# Reading a minibinder's interface with copper resistance protein C

The starting design is a helical, 81-residue minibinder that rests helices 1 and 3 against the strands and loops of its target, copper resistance protein C from Alteromonadaceae.

Target sequence: MRLLSVLLLMWSMTAAAHTHLTASVPADNAMLMKAPEALSLTYSAEVIMLNVTVTDSKGKKVPFGFKPVTKATSEFNWTLPTLKPDTYVVNWTIVGKDGHKVQKEYSFMVH

Starting design: QNEAEEDGVSLPEFLDAYERKPPEVERLIRRLRREGKSDEEIKREGMRIIREEYKRKYGKEIKEDSRFGDILAELVEQLLQ

The predicted pose of the binder on its target:
Amino acid sequence: MRLLSVLLLMWSMTAAAHTHLTASVPADNAMLMKAPEALSLTYSAEVIMLNVTVTDSKGKKVPFGFKPVTKATSEFNWTLPTLKPDTYVVNWTIVGKDGHKVQKEYSFMVH
Amino acid sequence: QNEAEEDGVSLPEFLDAYERKPPEVERLIRRLRREGKSDEEIKREGMRIIREEYKRKYGKEIKEDSRFGDILAELVEQLLQ
């Protein structure tokens, strides 16, 4: 009885798995010796890309020609301008096919 | 299977209405900026154009305080860039 109850609880905990970032280039917490030429984001499913920002340690946004992508896609790539040595925060906002919005961030460093 | 809907608004219908209007919204943005309007006023007008297209085609309203209202606000904000 108790083992079955635990299994039922574990099953219910998986019912709301959200689309999430599965890979990025640069990777989360990467320490790069050369400025990256591009930003790549890969997701667990096809998504609508609402927003991506790259921000330096002073809070200044790095322009890279971002525009929303309304065609459901699981992989996204942008060319980056030359990045100075700094820590950068990537903030992204997607909409899954179920219509739910997900916003998260990660960081990388350029030496 | 209406998880992608809120108040009868669906993601496919919403995207259809949005995708028809960016050139018109971009022209509006340029015009209102020349007239000295605030970004908030411009954003509100851009959102109105898309909500009206959705209502025209699907007979439904995208409420400002809804999930699709929030998505619309973010999309129009990107057009202001």

On binder helix 1, Leu11 touches target Val95 and Lys97, while Leu15, Tyr18 and Glu19 gather around target Thr70. On helix 3, Ile71, Glu74 and Leu75 cover target Leu50, flanked by hydrogen bonds from Arg67 and Gln78. Residues belong to the binder unless marked as the target's.

All structures and binding outcomes here are computer predictions, with nothing measured. Each variant is made from, and compared with, the best design so far, called the incumbent.

## Arg67Ala/Leu75Asn

Q: What does Arg67Ala/Leu75Asn do on helix 3?

A: Predicted affinity decreases sharply, and no reliable pose emerges. Arg67 had hydrogen-bonded to target Gly99 and His100, and Leu75 had covered target Leu50 and Pro68. Alanine cannot replace those bonds and asparagine suits a nonpolar patch poorly, so either could be responsible.

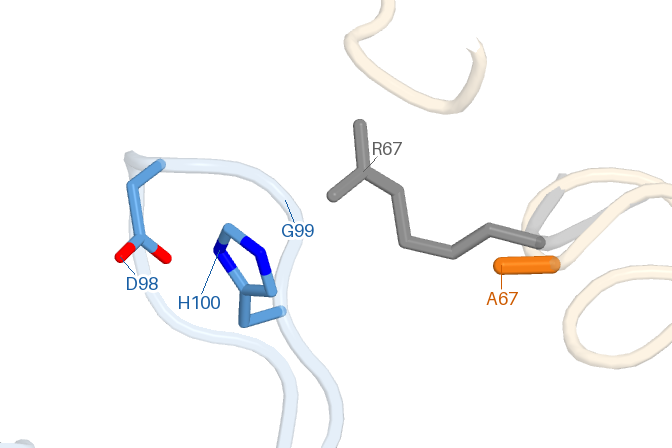
Arg67Ala overlaid on the earlier pose, with the old side chain gray, the new one orange, and target Asp98, Gly99 and His100 blue. These views use one predicted model apiece and draw its polar contacts as dashes; the discussion ignores those that don't recur across predictions.

## Glu3Asp/Ala4Glu/Glu19Gln/Glu74Gly

Q: How does Glu3Asp/Ala4Glu/Glu19Gln/Glu74Gly fare?

A: Predicted affinity decreases greatly, leaving the placement uncertain. Glycine removes Glu74's salt bridge to target Lys101 and may loosen helix 3, while Glu4 brings negative charge to a loop position that touched target Asp98. Neither explanation is tested alone.

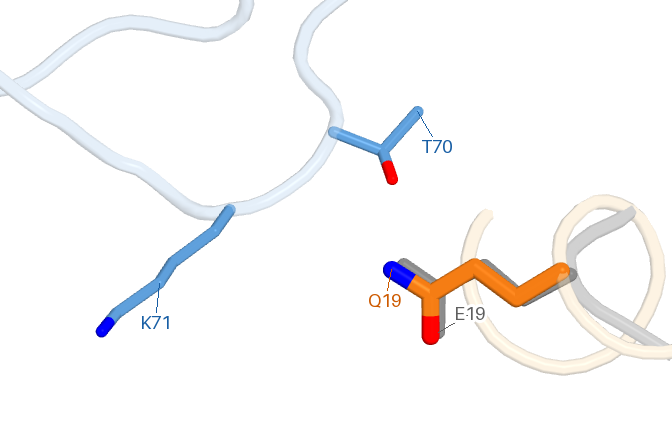
Glu19Gln overlaid on the earlier pose beside target Thr70 and Lys71.

## Arg67Gln/Gln78Phe

Q: What follows from Arg67Gln/Gln78Phe?

A: Predicted affinity decreases. Gln67 keeps the hydrogen bond to target Gly99's backbone but loses the one to target His100. Phe78 lies against target Phe66, Lys67 and Pro68, giving up the bond to target Asn51. Aromatic packing apparently fails to repay the polar losses.

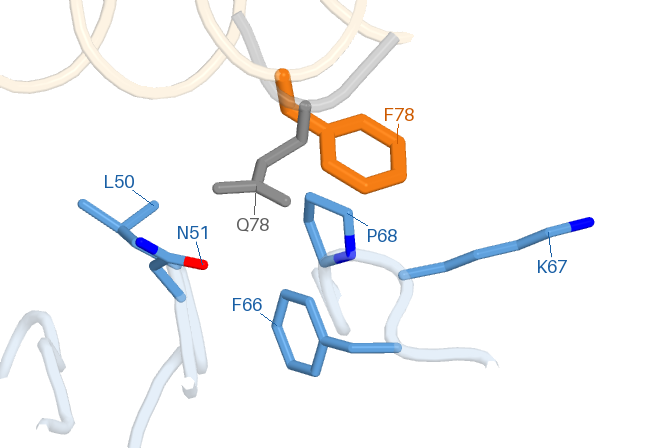
Gln78Phe among target Asn51, Phe66, Lys67 and Pro68.

## Leu15Tyr/Arg67Thr/Ile71Tyr/Gln78Trp

Q: How does the interface respond to Leu15Tyr/Arg67Thr/Ile71Tyr/Gln78Trp?

A: Predicted affinity decreases steeply, and the pose is unreliable. The rings may crowd the surface, for example where Ile71 fitted against target Leu50 and Val95, and threonine lacks arginine's reach.

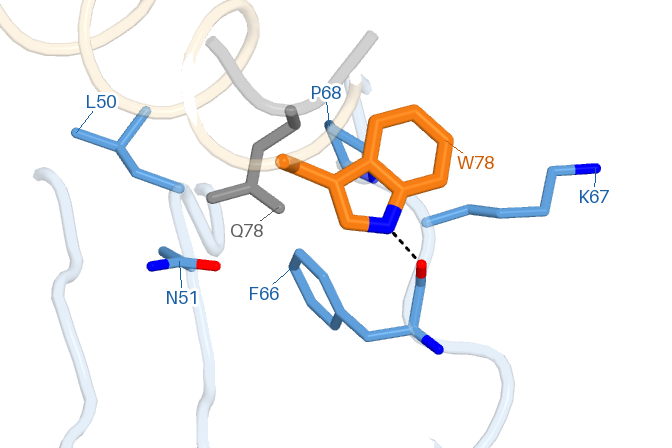
Gln78Trp near target Asn51, Phe66 and Pro68.

## Asn2Trp

Q: What does Asn2Trp do in the N-terminal loop?

A: Predicted affinity increases, and this variant becomes the incumbent. Asn2 had no stable contact, whereas Trp2 spreads across target Val47, Ile48, Ala72, Gly96 and Lys97. Burying the broad indole against this largely nonpolar patch probably outweighs Leu11's lost contacts with target Val95 and Lys97.

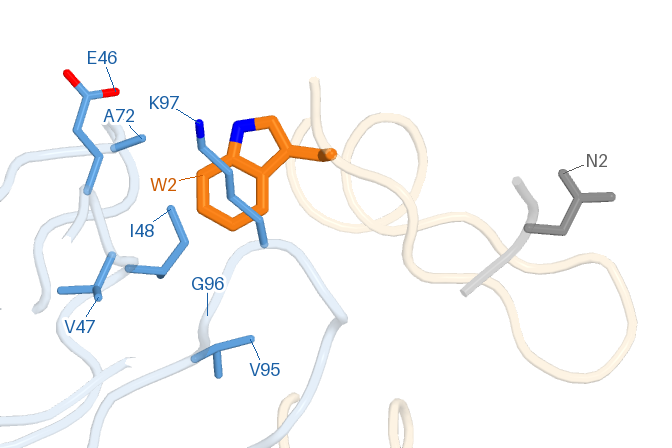
Asn2Trp, with the old binder overlaid on the new pose, near target Val47, Ile48, Ala72, Gly96 and Lys97.

## Glu3Lys/Arg67Gln/Ile71Val/Glu74Phe

Q: Where does Glu3Lys/Arg67Gln/Ile71Val/Glu74Phe lead?

A: To a large decrease in predicted affinity, without a dependable pose. In the incumbent, Glu3 pairs backbone to backbone with target Lys97, so lysine here may meet charge repulsion. Valine and phenylalanine also reshape the surface covering target Leu50, leaving the cause unresolved.

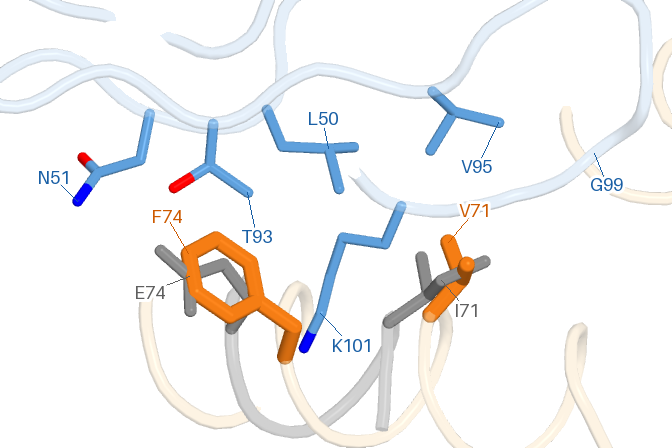
Glu74Phe and Ile71Val near target Leu50, Val95 and Lys101.

## Trp2Gln/Ala4Glu/Arg67Ser/Phe68Leu

Q: What happens with Trp2Gln/Ala4Glu/Arg67Ser/Phe68Leu?

A: Predicted affinity decreases heavily, and the binder cannot be placed with confidence. The indole disappears together with the arginine that reached target Asp98 and Gly99, plausibly weakening the hold of both the loop and helix 3.

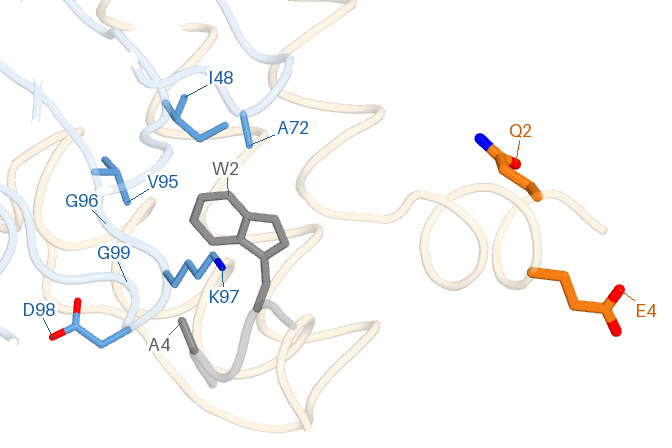
Trp2Gln and Ala4Glu overlaid on the earlier pose near target Ile48, Lys97 and Asp98.

## Trp2Glu/Ala4Glu/Glu35Gln/Lys63Pro

Q: How does Trp2Glu/Ala4Glu/Glu35Gln/Lys63Pro compare?

A: Predicted affinity decreases. Neither new glutamate holds the target, so Trp2's packing goes, along with Ala4's backbone bond to target Lys97. Positions 35 and 63 make no lasting contact before or after, which points toward the N-terminal mutations.

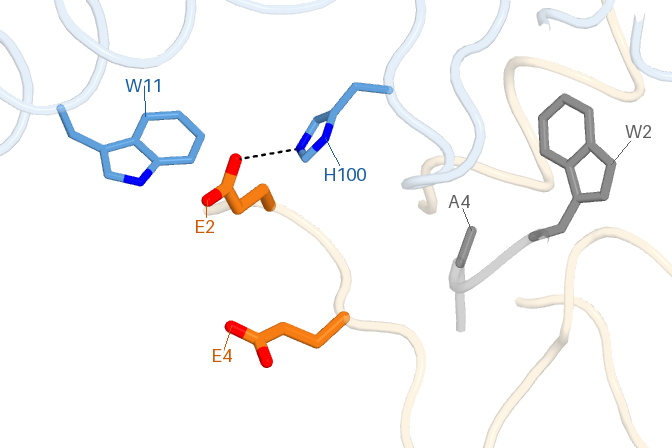
Trp2Glu and Ala4Glu, with the old binder overlaid on the new pose, near target Trp11 and His100.

## Asp70Ser

Q: What is the effect of Asp70Ser on helix 3?

A: Predicted affinity is essentially unchanged, so the incumbent stays. Ser70 hydrogen-bonds to target Lys101, which aspartate only grazed. Arg67 gains a bond to target Gly99's backbone, while Gln78 loses packing against target Asn51. The gains and losses may cancel.

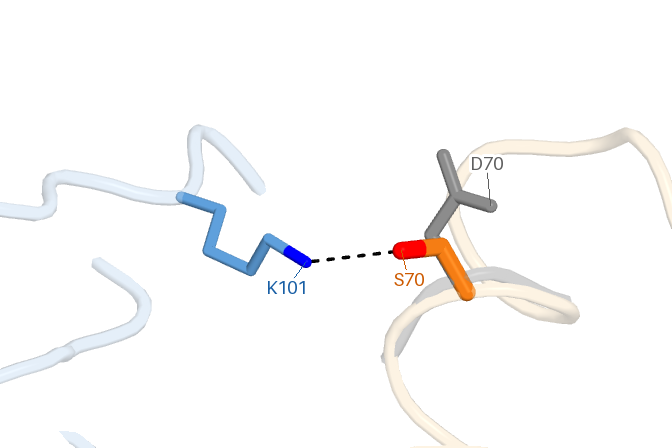
Asp70Ser beside target Lys101.

## Leu15Ser/Glu74His

Q: What comes of Leu15Ser/Glu74His?

A: Predicted affinity decreases sharply. Ser15 hydrogen-bonds to target Thr70 but abandons target Ile48, while His74 touches target Leu50 and Lys101. Elsewhere, Ile71 leaves target Leu50 and Gln78 leaves target Pro68. The new contacts seem a poor exchange for this nonpolar packing.

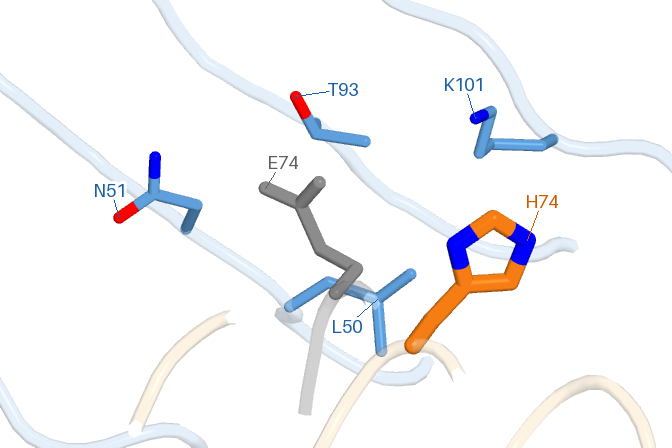
Glu74His among target Leu50, Asn51, Thr93 and Lys101.

## Gly69Ala

Q: What does Gly69Ala do within helix 3?

A: Predicted affinity decreases. Alanine generally favors helices more than glycine does, but neither residue steadily touches the target, and the contacts do not explain the result.

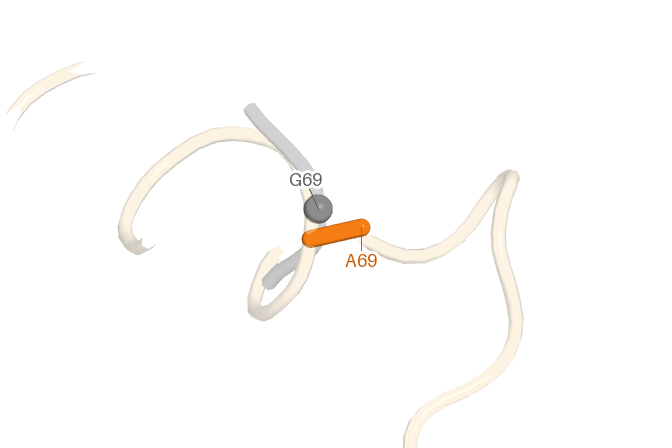
Gly69Ala, with no target residue close enough to draw.

## Phe14Leu/Phe68Met/Asp70Ser/Leu80Met

Q: How does Phe14Leu/Phe68Met/Asp70Ser/Leu80Met fare?

A: Predicted affinity increases, and all four mutations join Trp2 in the incumbent. Ser70 hydrogen-bonds to target Lys101 and Met68 brushes target Gly99, while Leu14 and Met80 stay off the interface. Leu11 gains packing against target Ile48 and Val95, and Glu3 meets target Asp98 as Ala4 and Arg67 lose contacts there. Since Asp70Ser alone was neutral, subtle repacking may contribute, but no single mutation earns the credit.

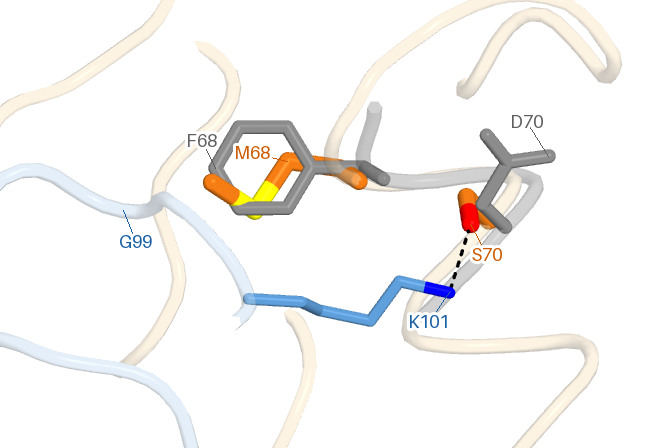
Asp70Ser and Phe68Met near target Gly99 and Lys101.

## Tyr18Ile/Glu19Asp

Q: What follows from Tyr18Ile/Glu19Asp on helix 1?

A: A large decrease in predicted affinity. Tyr18 had leaned on target Thr70, and Glu19 had hydrogen-bonded to it. Ile18 loses contact and Asp19 scarcely reaches, suggesting that this spot needs longer side chains, even when charge is preserved.

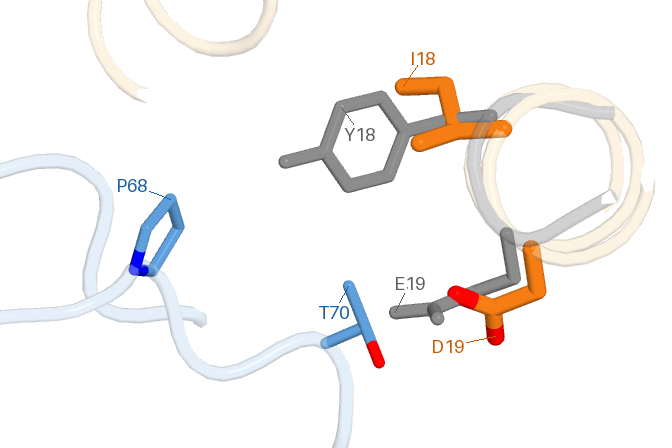
Glu19Asp and Tyr18Ile near target Pro68 and Thr70.

## Leu28Val/Arg30Glu

Q: What happens with Leu28Val/Arg30Glu, farther along helix 1?

A: Predicted affinity holds about level, and the incumbent remains. Neither position engages the target before or after, which may explain why the smaller side chain and reversed charge are tolerated.

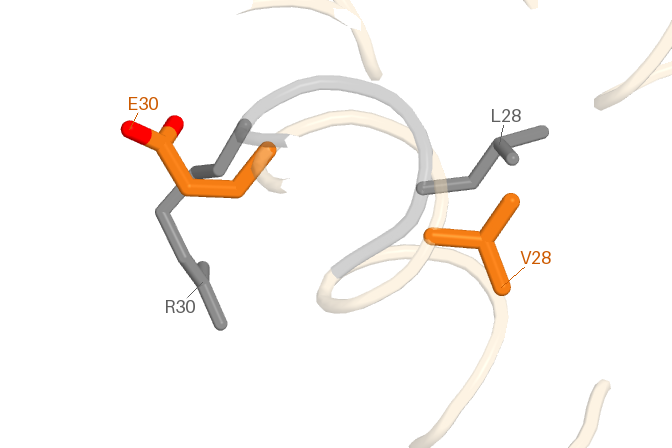
Leu28Val and Arg30Glu, with no target residue close enough to draw.

## Pro22Lys/Gly69Ala

Q: How does Pro22Lys/Gly69Ala compare?

A: Predicted affinity increases, and both mutations carry forward. Neither position has a stable target contact, so the interface offers no explanation. Replacing proline might regularize helix 1. Gly69Ala alone was unfavorable, but in an earlier incumbent, so Lys22's contribution remains uncertain.

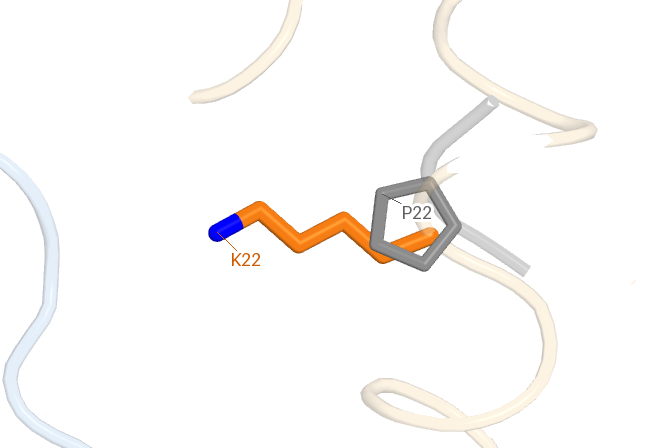
Pro22Lys, with no target residue close enough to draw.

## Arg67Leu

Q: What is the effect of Arg67Leu alone?

A: Predicted affinity decreases greatly. Arginine had hydrogen-bonded to target Gly99's backbone and to target His100, also resting against that histidine. Leucine merely touches target Gly99. This isolated mutation suggests that the site favors a long hydrogen-bond donor, consistent with every earlier replacement here.

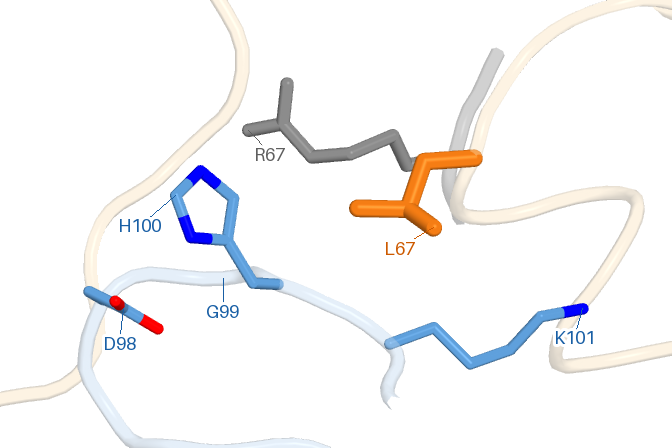
Arg67Leu near target Asp98, Gly99, His100 and Lys101.

## Trp2Gln/Ser66Asp/Arg67Ser/Ser70Glu

Q: Where does Trp2Gln/Ser66Asp/Arg67Ser/Ser70Glu lead?

A: Predicted affinity decreases steeply. Gln2 and Ser67 both lose their hold on the target, and Asp66 adds no contact. Despite its complementary charge, Glu70 only grazes target Lys101, where serine had formed a hydrogen bond. These losses probably compound.

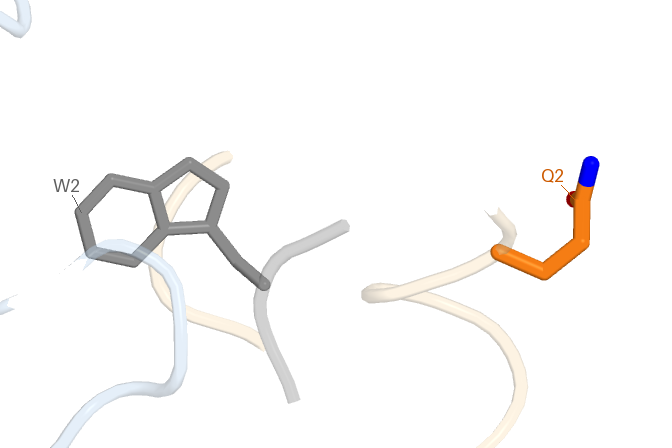
Trp2Gln, with the old binder overlaid on the new pose and no target residue close enough to draw.

## Leu11Val/Leu15Lys

Q: What does Leu11Val/Leu15Lys do on helix 1?

A: It brings a large decrease in predicted affinity. Val11 still touches target Val95 and Lys15 still touches target Thr70, but both lose target Ile48. As with Leu15Ser/Glu74His, losing leucine packing against that hydrophobic side chain is a likely cost.

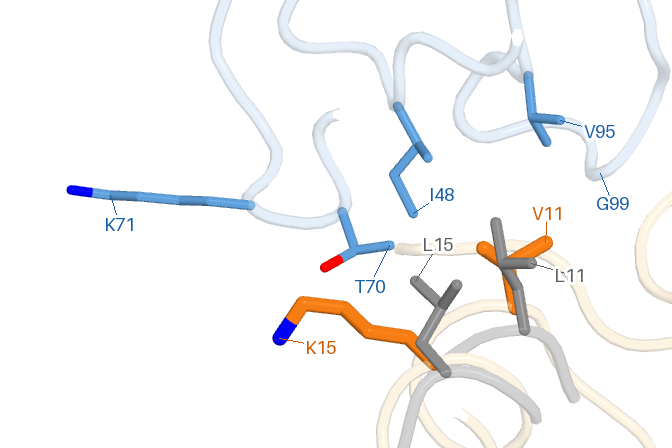
Leu15Lys and Leu11Val near target Ile48, Thr70 and Val95.

## Trp2Gln

Q: What happens with Trp2Gln by itself?

A: Predicted affinity decreases sharply. Glutamine just skims target Lys97, leaving the rest of tryptophan's patch. Glu3 loses its backbone bond to target Lys97, although Ala4 gains one, and Leu11 slips off target Ile48. The indole therefore appears both to supply packing and to position its neighbors.

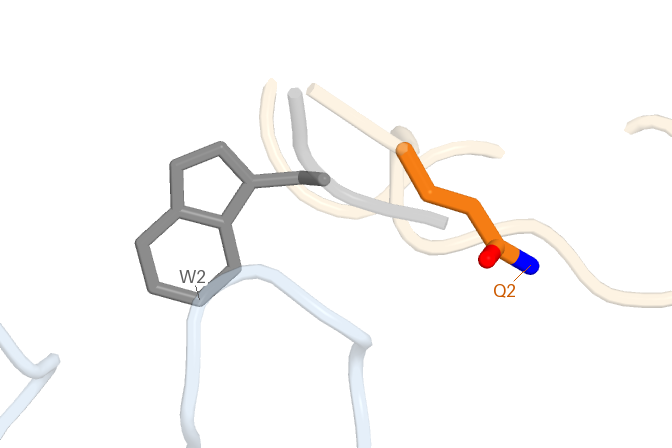
Trp2Gln, with the old binder superimposed on the new pose and no target residue within drawing range.

## The final design and what the target favors

The best design overall carries Asn2Trp/Phe14Leu/Pro22Lys/Phe68Met/Gly69Ala/Asp70Ser/Leu80Met. Its predicted affinity is far above the starting design's, and its interface is modelled with confidence.

Final design: QWEAEEDGVSLPELLDAYERKKPEVERLIRRLRREGKSDEEIKREGMRIIREEYKRKYGKEIKEDSRMASILAELVEQLMQ

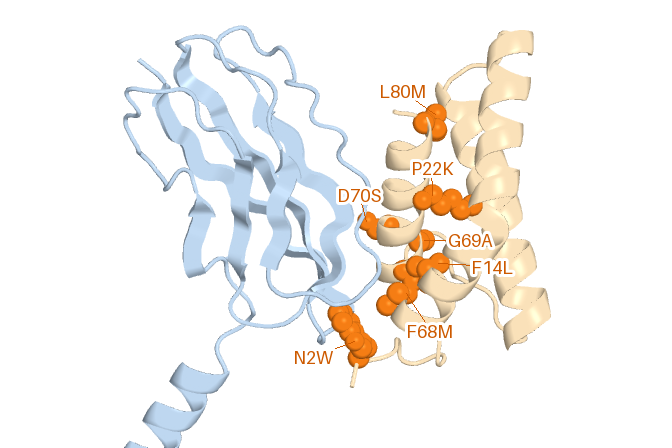
The final complex, with the target pale blue, the binder pale orange and side chains that differ from the start as orange spheres.

The predictions favor a large aromatic at position 2, covering the patch around target Val47, Ile48 and Ala72, and arginine at 67, bonding to target Gly99 and His100. Single mutations support both choices.

Evidence for the rest comes from combined mutations. It favors leucines at 11 and 15 against target Ile48, and the reach of Tyr18 and Glu19 toward target Thr70. On helix 3, it favors aliphatic Ile71 and Leu75 over target Leu50, bordered by Glu74's salt bridge to target Lys101 and Gln78's hydrogen bond to target Asn51. Ser70 also bonds to target Lys101, though without a predicted gain on its own.

The predictions disfavor shortening the long polar side chains, putting polar residues at the hydrophobic positions, and the combinations that add aromatics to helix 3's contact face. Positions away from the interface can also shift predicted affinity, so they are best judged in the context of the whole design.